Designing a Small Protein Partner for Immunity Protein 50

The target is Immunity protein 50 from Burkholderiaceae, possibly one domain of it, and the binder is a minibinder of 63 residues.

Target sequence: MNKPEQTWGWELATQSDMLKRMLGTYTSFHDSAVRSFCMIRRRERREGVDGLPMSGMRTRDLVDVQLEVLHDRYGPPPAGRTHDYVVFLDCLDVRTAEIDINAMLEEATIMEMSLTKTEGGLLKLDLVPNVGLDIRLTCVQVVIRDLQPYVRPSS
Starting binder sequence: MFDEKDYTFIDTWDMPGIDEDTGEIEFVPAELWVHKKTGKQYNKPKLTKKQQKNPKLKFKFQN

Here is the predicted structure of the unmutated complex.
Amino acid sequence: MNKPEQTWGWELATQSDMLKRMLGTYTSFHDSAVRSFCMIRRRERREGVDGLPMSGMRTRDLVDVQLEVLHDRYGPPPAGRTHDYVVFLDCLDVRTAEIDINAMLEEATIMEMSLTKTEGGLLKLDLVPNVGLDIRLTCVQVVIRDLQPYVRPSS
Amino acid sequence: MFDEKDYTFIDTWDMPGIDEDTGEIEFVPAELWVHKKTGKQYNKPKLTKKQQKNPKLKFKFQN
């Protein structure tokens, strides 16, 4: 009897095939570094039940969180390649957030990053740091926007 | 501007392309090259004939 493969919930992310294809498996992001953290306010036109704008033509401000995560580059490069990856990750329409940046100003590394589904159908992103950035947020959608190759600098 | 004499081939990878009409991901083999002096990275996609004809297939980080 085989246990289910550990995924840390990344199958819940939109475009999660990029992670599995490029990294060879879903990952905890252990020893990855947060290269960039950004909160962006955007305006979205809200549609009613029938796809028309809501009464009063209201728009809604949304907050997204964007992460650039340099995947673990201390072991062998993933999936038999000779290079690593930067993962571009978007958390769309953040509903709650606890974000602690106190020790990260020079370095932010990850012990484990995972997704779970909440009772209300939102996704919860949980970034447990080795050092620095600590995130617990809920949002409507998490998207693996892209991965880009990262070639380690020559010493 | 990509000139192979100035770059070193590193590896291949499956570059993700997104069909803008369907939203589906299509992985395209690509060559990863690194500029010998600057370290700038260049991805050279190896498109099939069908993929070359698809104007809706977009790559977010195309050089």
């Amino acid at each position: 009897m085989n246990k289910p493969e550990q995924t840390w919930g990344w199958e819940l992310a939109t475009q999660s095939d990029m992670l599995k294809r490029m990294l060879g498996t879903y990952t905890s992001f252990h020893d990855s570094a947060v290269r960039s953290f950004c909160m962006i306010r955007r305006r979205e036109r809200r549609e009613g039940v029938d796809g028309l704008p809501m009464s009063g033509m209201r728009t809604r401000d949304l907050v997204d969180v964007q992460l650039e995560v340099l995947h673990d580059r201390y072991g062998p490069p993933p999936a038999g390649r000779t290079h690593d990856y930067v993962v571009f990750l978007d958390c769309l329409d953040v509903r709650t957030a606890e974000i602690d940046i106190n020790a990260m100003l020079e370095e932010a590394t990850i012990m484990e990053m995972s997704l779970t589904k909440t009772e209300g159908g939102l996704l919860k992103l949980d970034l447990v740091p080795n050092v620095g950035l600590d995130i617990r947020l809920t949002c409507v959608q998490v998207v693996i926007r892209d991965l880009q190759p990262y070639v380690r600098p020559s010493s | 501007m990509f000139d192979e004499k100035d770059y070193t081939f590193i590896d291949t990878w499956d570059m993700p392309g997104i069909d803008e009409d369907t939203g589906e991901i299509e992985f395209v083999p690509a060559e990863l090259w690194v500029h010998k002096k600057t370290g700038k990275q260049y991805n050279k996609p190896k498109l099939t004939k069908k993929q070359q004809k698809n104007p809706k297939l977009k790559f977010k980080f195309q050089n």

The structures and binding effects described here are all computed predictions; none has been measured.

The first variant carries F27Q, in the second strand of the binder, and is predicted to bind more weakly than the starting design. Neither protein is placed on the target with confidence, so no contact can be credited to F27 or to Q27. The mutation replaces an aromatic ring with a polar amide, and a loss of nonpolar surface may lie behind the result. The starting design remains the working design.

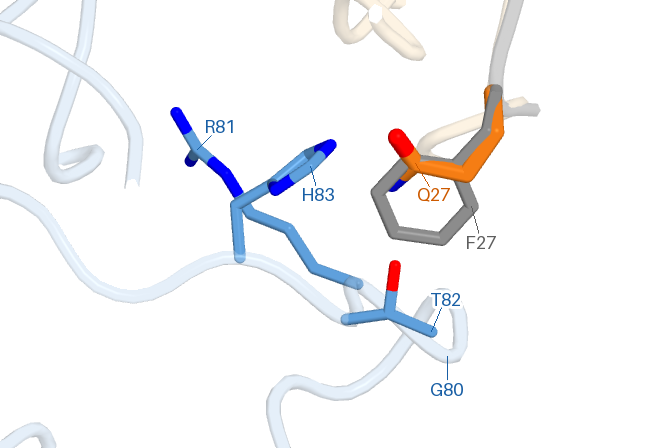
F27Q, with the old binder laid onto the new pose: the old side chain is gray, the new one orange, and target residues G80, R81, T82 and H83 are blue. Throughout, dashed lines are the polar contacts of just the one model drawn; the text goes by what most predictions agree on, which may be fewer bonds.

K60R changes a loop residue near the binder's C-terminus, and the calculation sees practically no difference. The position of the complex is again uncertain, which leaves the contacts of both side chains unknown. Lysine and arginine are both long and positively charged, so the swap preserves the main character of the position, a likely reason for the flat result. K60 stays in the working design.

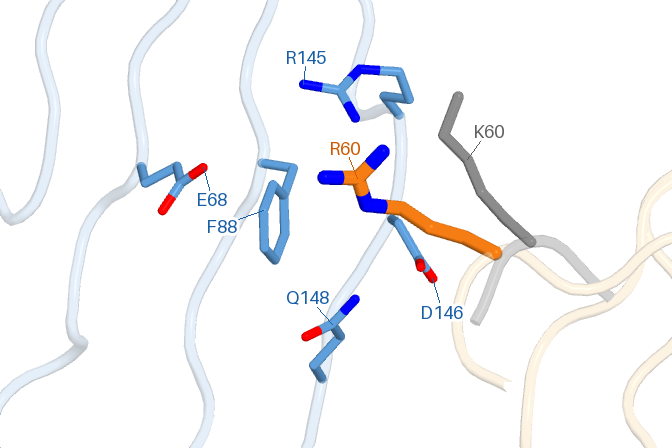
K60R in the binder, shown with target residues E68, F88, R145, D146 and Q148.

In the next variant, I25M exchanges one nonpolar side chain for another in the second strand. It is predicted to be harmless, with binding about level with that of the working design. No reliable contacts are available before or after the change. Isoleucine is branched and methionine is more flexible, but both are greasy and of similar size, which may be why little changes. I25 is kept.

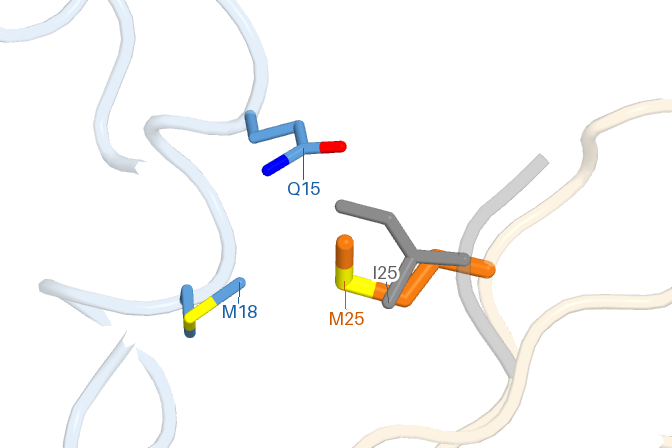
I25M in the binder, shown with target residues Q15 and M18.

F61H lies in the C-terminal loop, beside K60, and is expected to make a stronger binder. The contacts of F61 in the working design cannot be read with confidence, but H61 is modelled against Q148, a polar residue on a strand of the target. Histidine keeps an aromatic ring while adding polar nitrogens, and that mix may suit a glutamine neighbor better than a purely nonpolar ring does. The mutation is carried forward, and H61 becomes part of the working design.

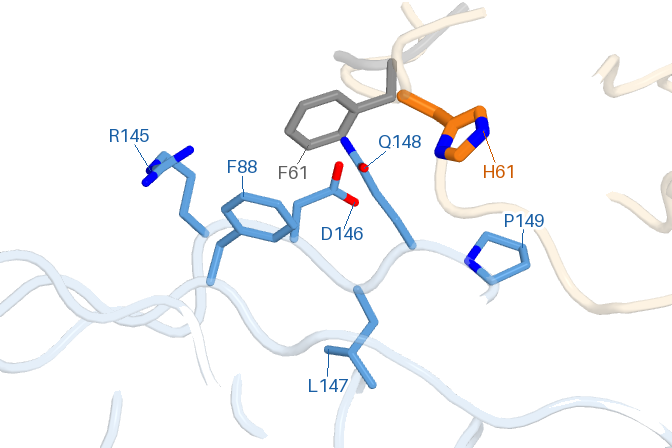
F61H in the binder, shown with target residues F88, R145, D146, L147, Q148 and P149.

W13F trims a large aromatic side chain to a smaller one in the first strand, and the calculation favors it by a wide margin. W13 touches the target's M22, H83, Y85 and P149, whereas F13 keeps only the contact with P149. Elsewhere, the binder's N43 gains a hydrogen bond to Q148. Fewer contacts at position 13 do not by themselves explain a large predicted gain; perhaps the smaller ring simply fits this crowded patch with less strain. F13 joins H61 in the working design.

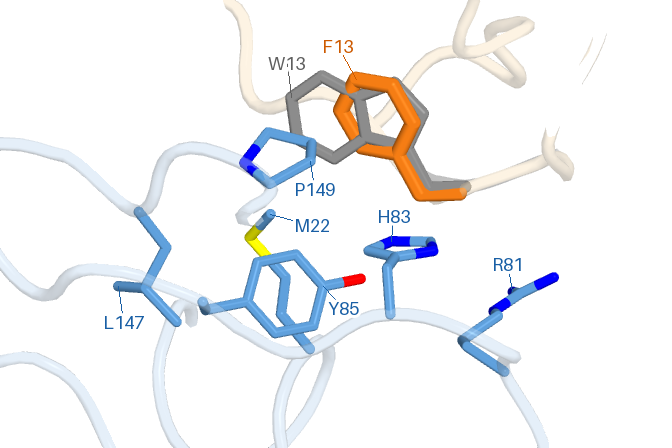
W13F in the binder, shown with target residues M22, R81, H83, Y85, L147 and P149.

The same position is changed again by F13R, which is predicted to be strongly harmful. In the working design, F13 rests against P149 on the target. With arginine there, the model no longer gives a confident placement, so the new side chain's contacts are unknown. A charged, flexible chain is a poor substitute for an aromatic ring beside a nonpolar proline, which probably contributes to the loss. F13 is retained.

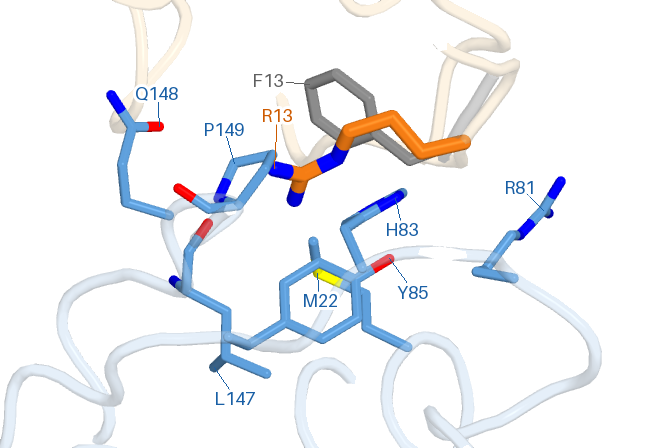
F13R in the binder, with the variant laid onto the earlier design's pose and target residues M22, R81, H83, Y85, L147, Q148 and P149 shown.

P16E, also in the first strand, is heavily disfavored by the calculation. P16 sits against M18 and M22, two nonpolar residues on a helix of the target. The glutamate variant has no reliably predicted position, so its own contacts cannot be described. Placing a negative charge where a compact nonpolar side chain meets two methionines likely costs favorable packing. The working design keeps its proline.

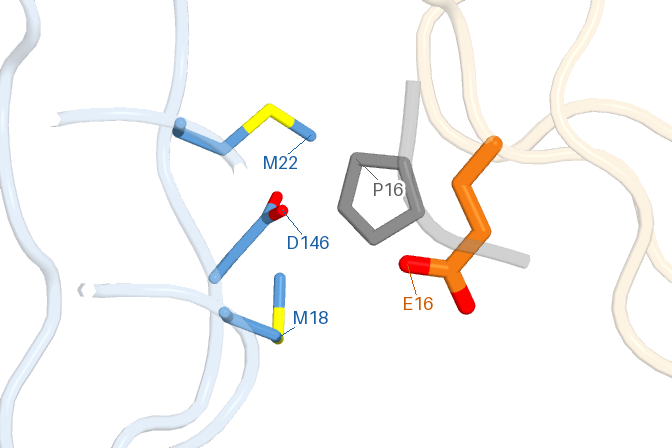
P16E in the binder, shown with target residues M18, M22 and D146.

D11S shortens an acidic side chain in the first strand to a small hydroxyl, and a predicted loss follows. D11 lies against the target loop formed by R81, T82 and H83, where its side chain hydrogen-bonds both to the backbone of T82 and to T82's side chain. S11 has no lasting contact with the target, and the binder's L32 also loses its contact with H83. Serine is polar but shorter and uncharged, so it may be unable to replace what aspartate does here, particularly near the positive R81. D11 remains.

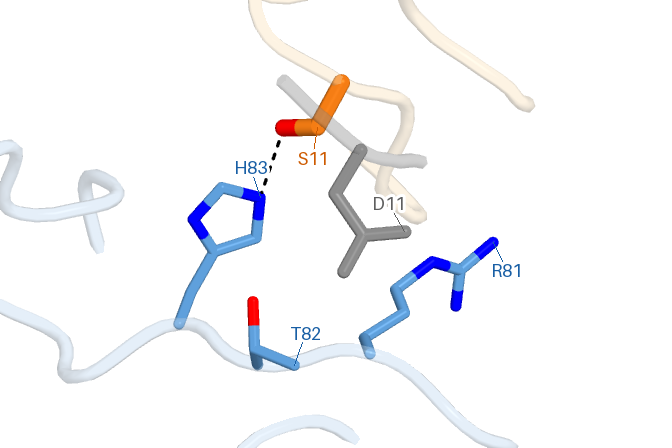
D11S in the binder, shown with target residues R81, T82 and H83.

P16G returns to position 16 and removes the side chain altogether; the variant is expected to be a much weaker binder. Where P16 packs against M18 and M22, G16 has only slight contact with either. The binder's F27 gains a contact with D17 on the target, but this does not offset the predicted loss. Glycine offers almost no nonpolar surface to the two methionines, which is a plausible cause. The proline stays in place.

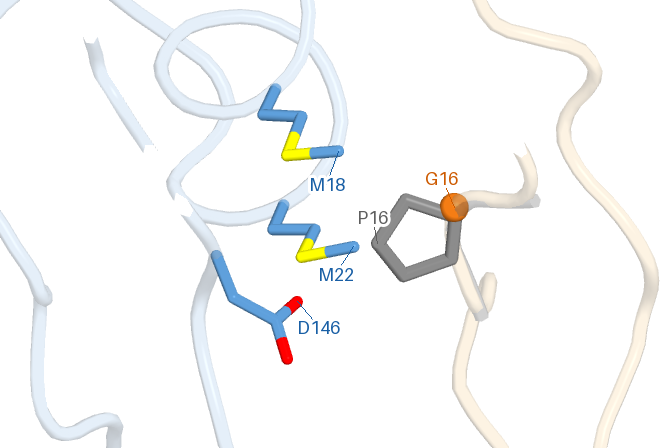
P16G in the binder, shown with target residues M18, M22 and D146.

F27I, in the second strand, replaces an aromatic side chain with a branched aliphatic one, and is predicted to be far weaker. A confident model of the working design now shows what F27 does: it lies across M18, R21 and M22 on the target helix. No dependable contacts can be assigned to I27. Since isoleucine is also nonpolar, greasiness alone does not seem to be enough; the broad, flat ring of phenylalanine may be what suits two methionines and an arginine. F27 is kept.

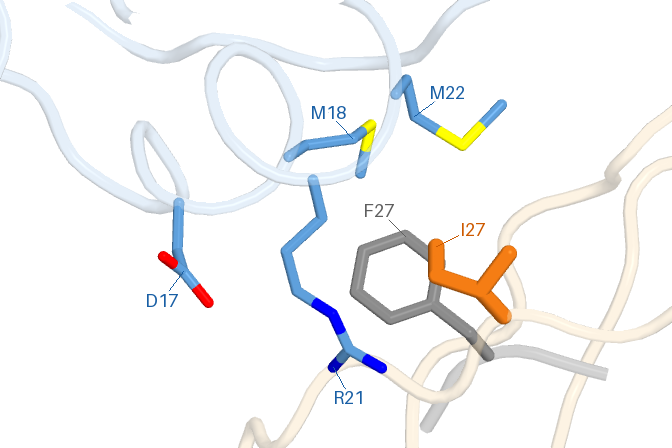
F27I in the binder, shown with target residues D17, M18, R21 and M22.

P16A gives position 16 a small nonpolar side chain, and here too the calculation predicts a large loss. A16 still meets M18 but gives up the contact that P16 makes with M22. Alanine is nonpolar, as proline is, but smaller, so it probably covers too little of the methionine pair. The working design continues with P16.

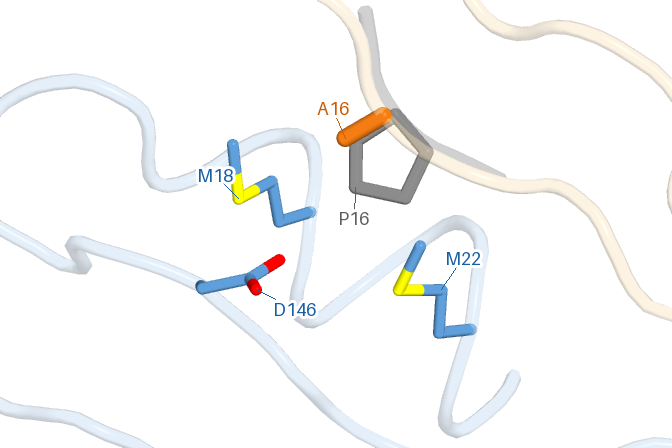
P16A in the binder, shown with target residues M18, M22 and D146.

K60A revisits the C-terminal loop, next to H61, and is predicted to bind more tightly. K60 packs along R145 on a target strand, while A60 sits against the neighboring D146 instead. Lysine and arginine are both positively charged, so removing the lysine may relieve an unfavorable pairing. That reading also agrees with the unchanged result for K60R, which keeps the charge, although that variant was tried in the starting design. A60 is carried forward alongside F13 and H61.

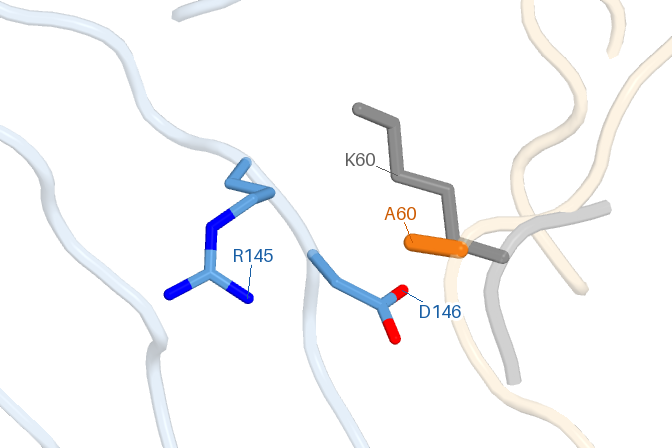
K60A in the binder, shown with target residues R145 and D146.

E4K reverses the charge of a residue in the binder's N-terminal loop, with no meaningful change in predicted binding. Neither E4 nor K4 holds a lasting contact with the target. Even a full charge reversal can matter little when the side chain is away from the interface, which is the simplest explanation here. E4 is left as it was.

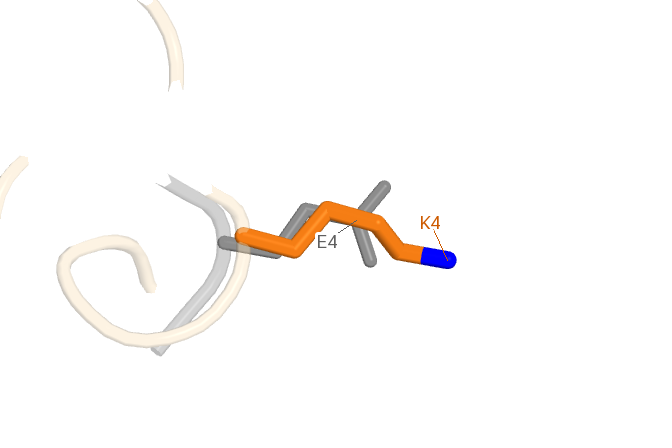
E4K in the binder, where no target residue is close enough to be drawn.

P29F puts a large aromatic ring in place of proline in the second strand, and the calculation rates the two about equally. P29 has no steady contact with the target, and F29 finds none either. Added nonpolar surface is unlikely to help binding if it does not reach the partner. The working design keeps P29.

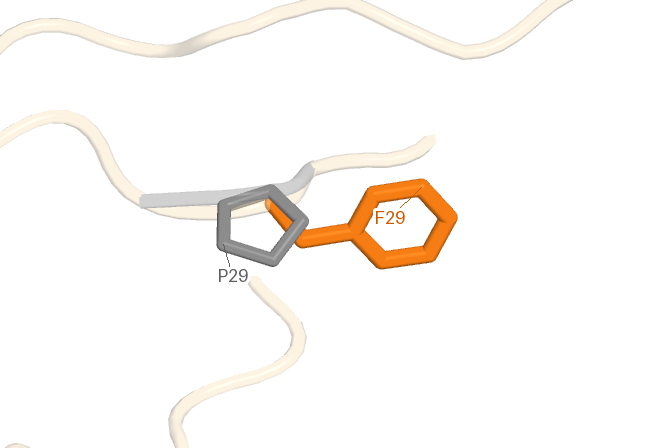
P29F in the binder, where no target residue is close enough to be drawn.

I18P, toward the end of the first strand, is expected to be a much weaker binder. I18 packs against Q15, in a loop of the target; P18 leaves only a trace of that contact. The binder's L32 picks up a new contact with V151, with no predicted net benefit. Proline's smaller, more rigid side chain may cover Q15 less well, but one weakened contact hardly seems enough to account for so large a loss. I18 is retained.

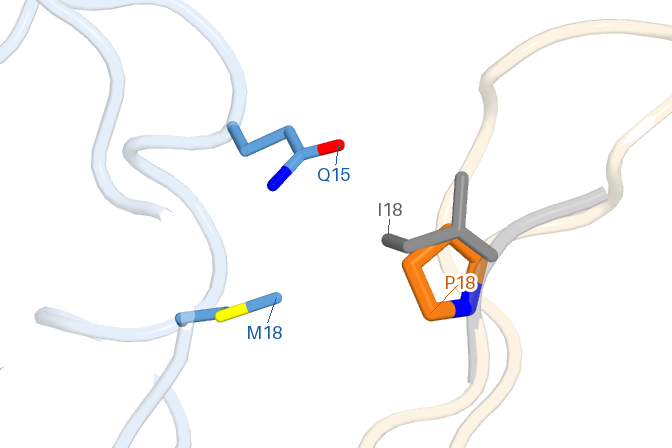
I18P in the binder, shown with target residues Q15 and M18.

D19I sits one residue further along the same strand, exchanging an acidic side chain for a nonpolar one, and is predicted to leave binding essentially unchanged. Neither D19 nor I19 makes a steady contact with the target. The binder's F13 gains a contact with Y85, yet this brings no evident predicted advantage. The likeliest reason is that position 19 lies off the interface. D19 stays.

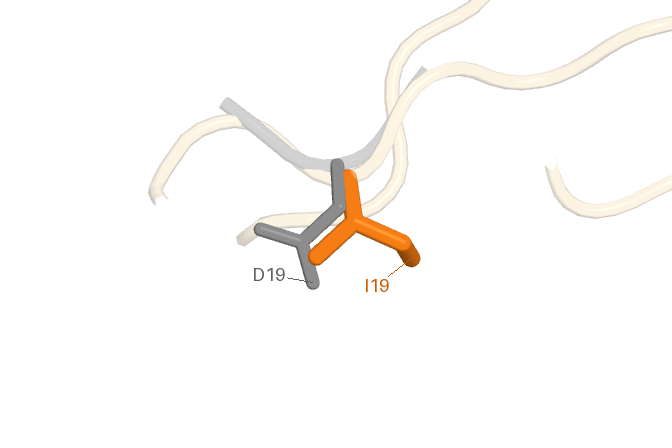
D19I in the binder, where no target residue is close enough to be drawn.

The best design overall therefore carries W13F/K60A/F61H, and it is predicted to bind far more tightly than the starting design.

Final binder sequence: MFDEKDYTFIDTFDMPGIDEDTGEIEFVPAELWVHKKTGKQYNKPKLTKKQQKNPKLKFAHQN

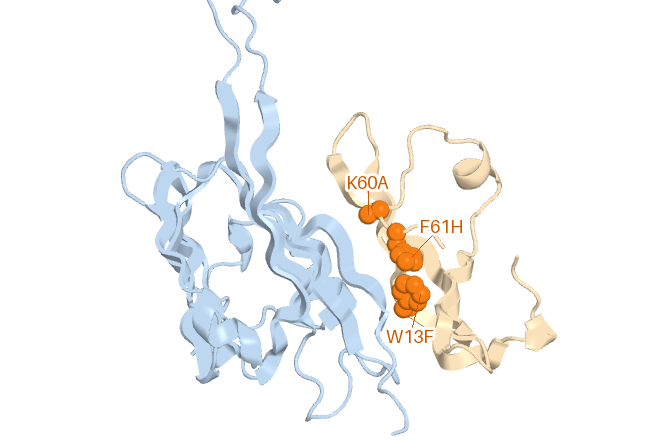
The whole final complex, with the target in pale blue, the binder in pale orange, and the side chains that differ from the starting design as orange spheres.

What the predictions favor on this target is a binder that joins a nonpolar patch to a set of well-placed polar contacts. Against the helix residues M18 and M22, position 16 favors proline: glutamate, glycine and alanine all bring large predicted losses. Position 27 favors phenylalanine, which also reaches R21; isoleucine is strongly disfavored, and glutamine fares worse in the less certain starting model. I25 and I18 add nonpolar contacts around Q15. Methionine appears tolerable at 25, though that test too lacks a confident model, while proline is best avoided at 18.

Beside P149, position 13 favors a phenylalanine over both the bulkier tryptophan and the charged arginine. L32 supports this region through H83 and P149.

Around the target's loop, acidic and hydrogen-bonding groups are the better match. D11 bonds to T82, and its replacement by serine is disfavored. T12 hydrogen-bonds to R81 through both backbone and side chain, and D14 forms salt bridges with R21 and R81; neither has been varied, so their importance is inferred from contacts alone. The same caution applies to Q41, whose side chain bonds to the backbone of P149, and to N43, which bonds to Q148.

In the C-terminal loop, the predictions favor histidine at 61, next to Q148, and a small, uncharged alanine at 60, near R145 and D146. A positive charge at 60 appears to bring no benefit. Positions 4, 19 and 29 tolerate the single changes tried, and offer little obvious leverage on binding. The broader lesson is to protect the aromatic and proline contacts, keep acidic groups facing the target's arginines, and avoid placing charge against its nonpolar surface.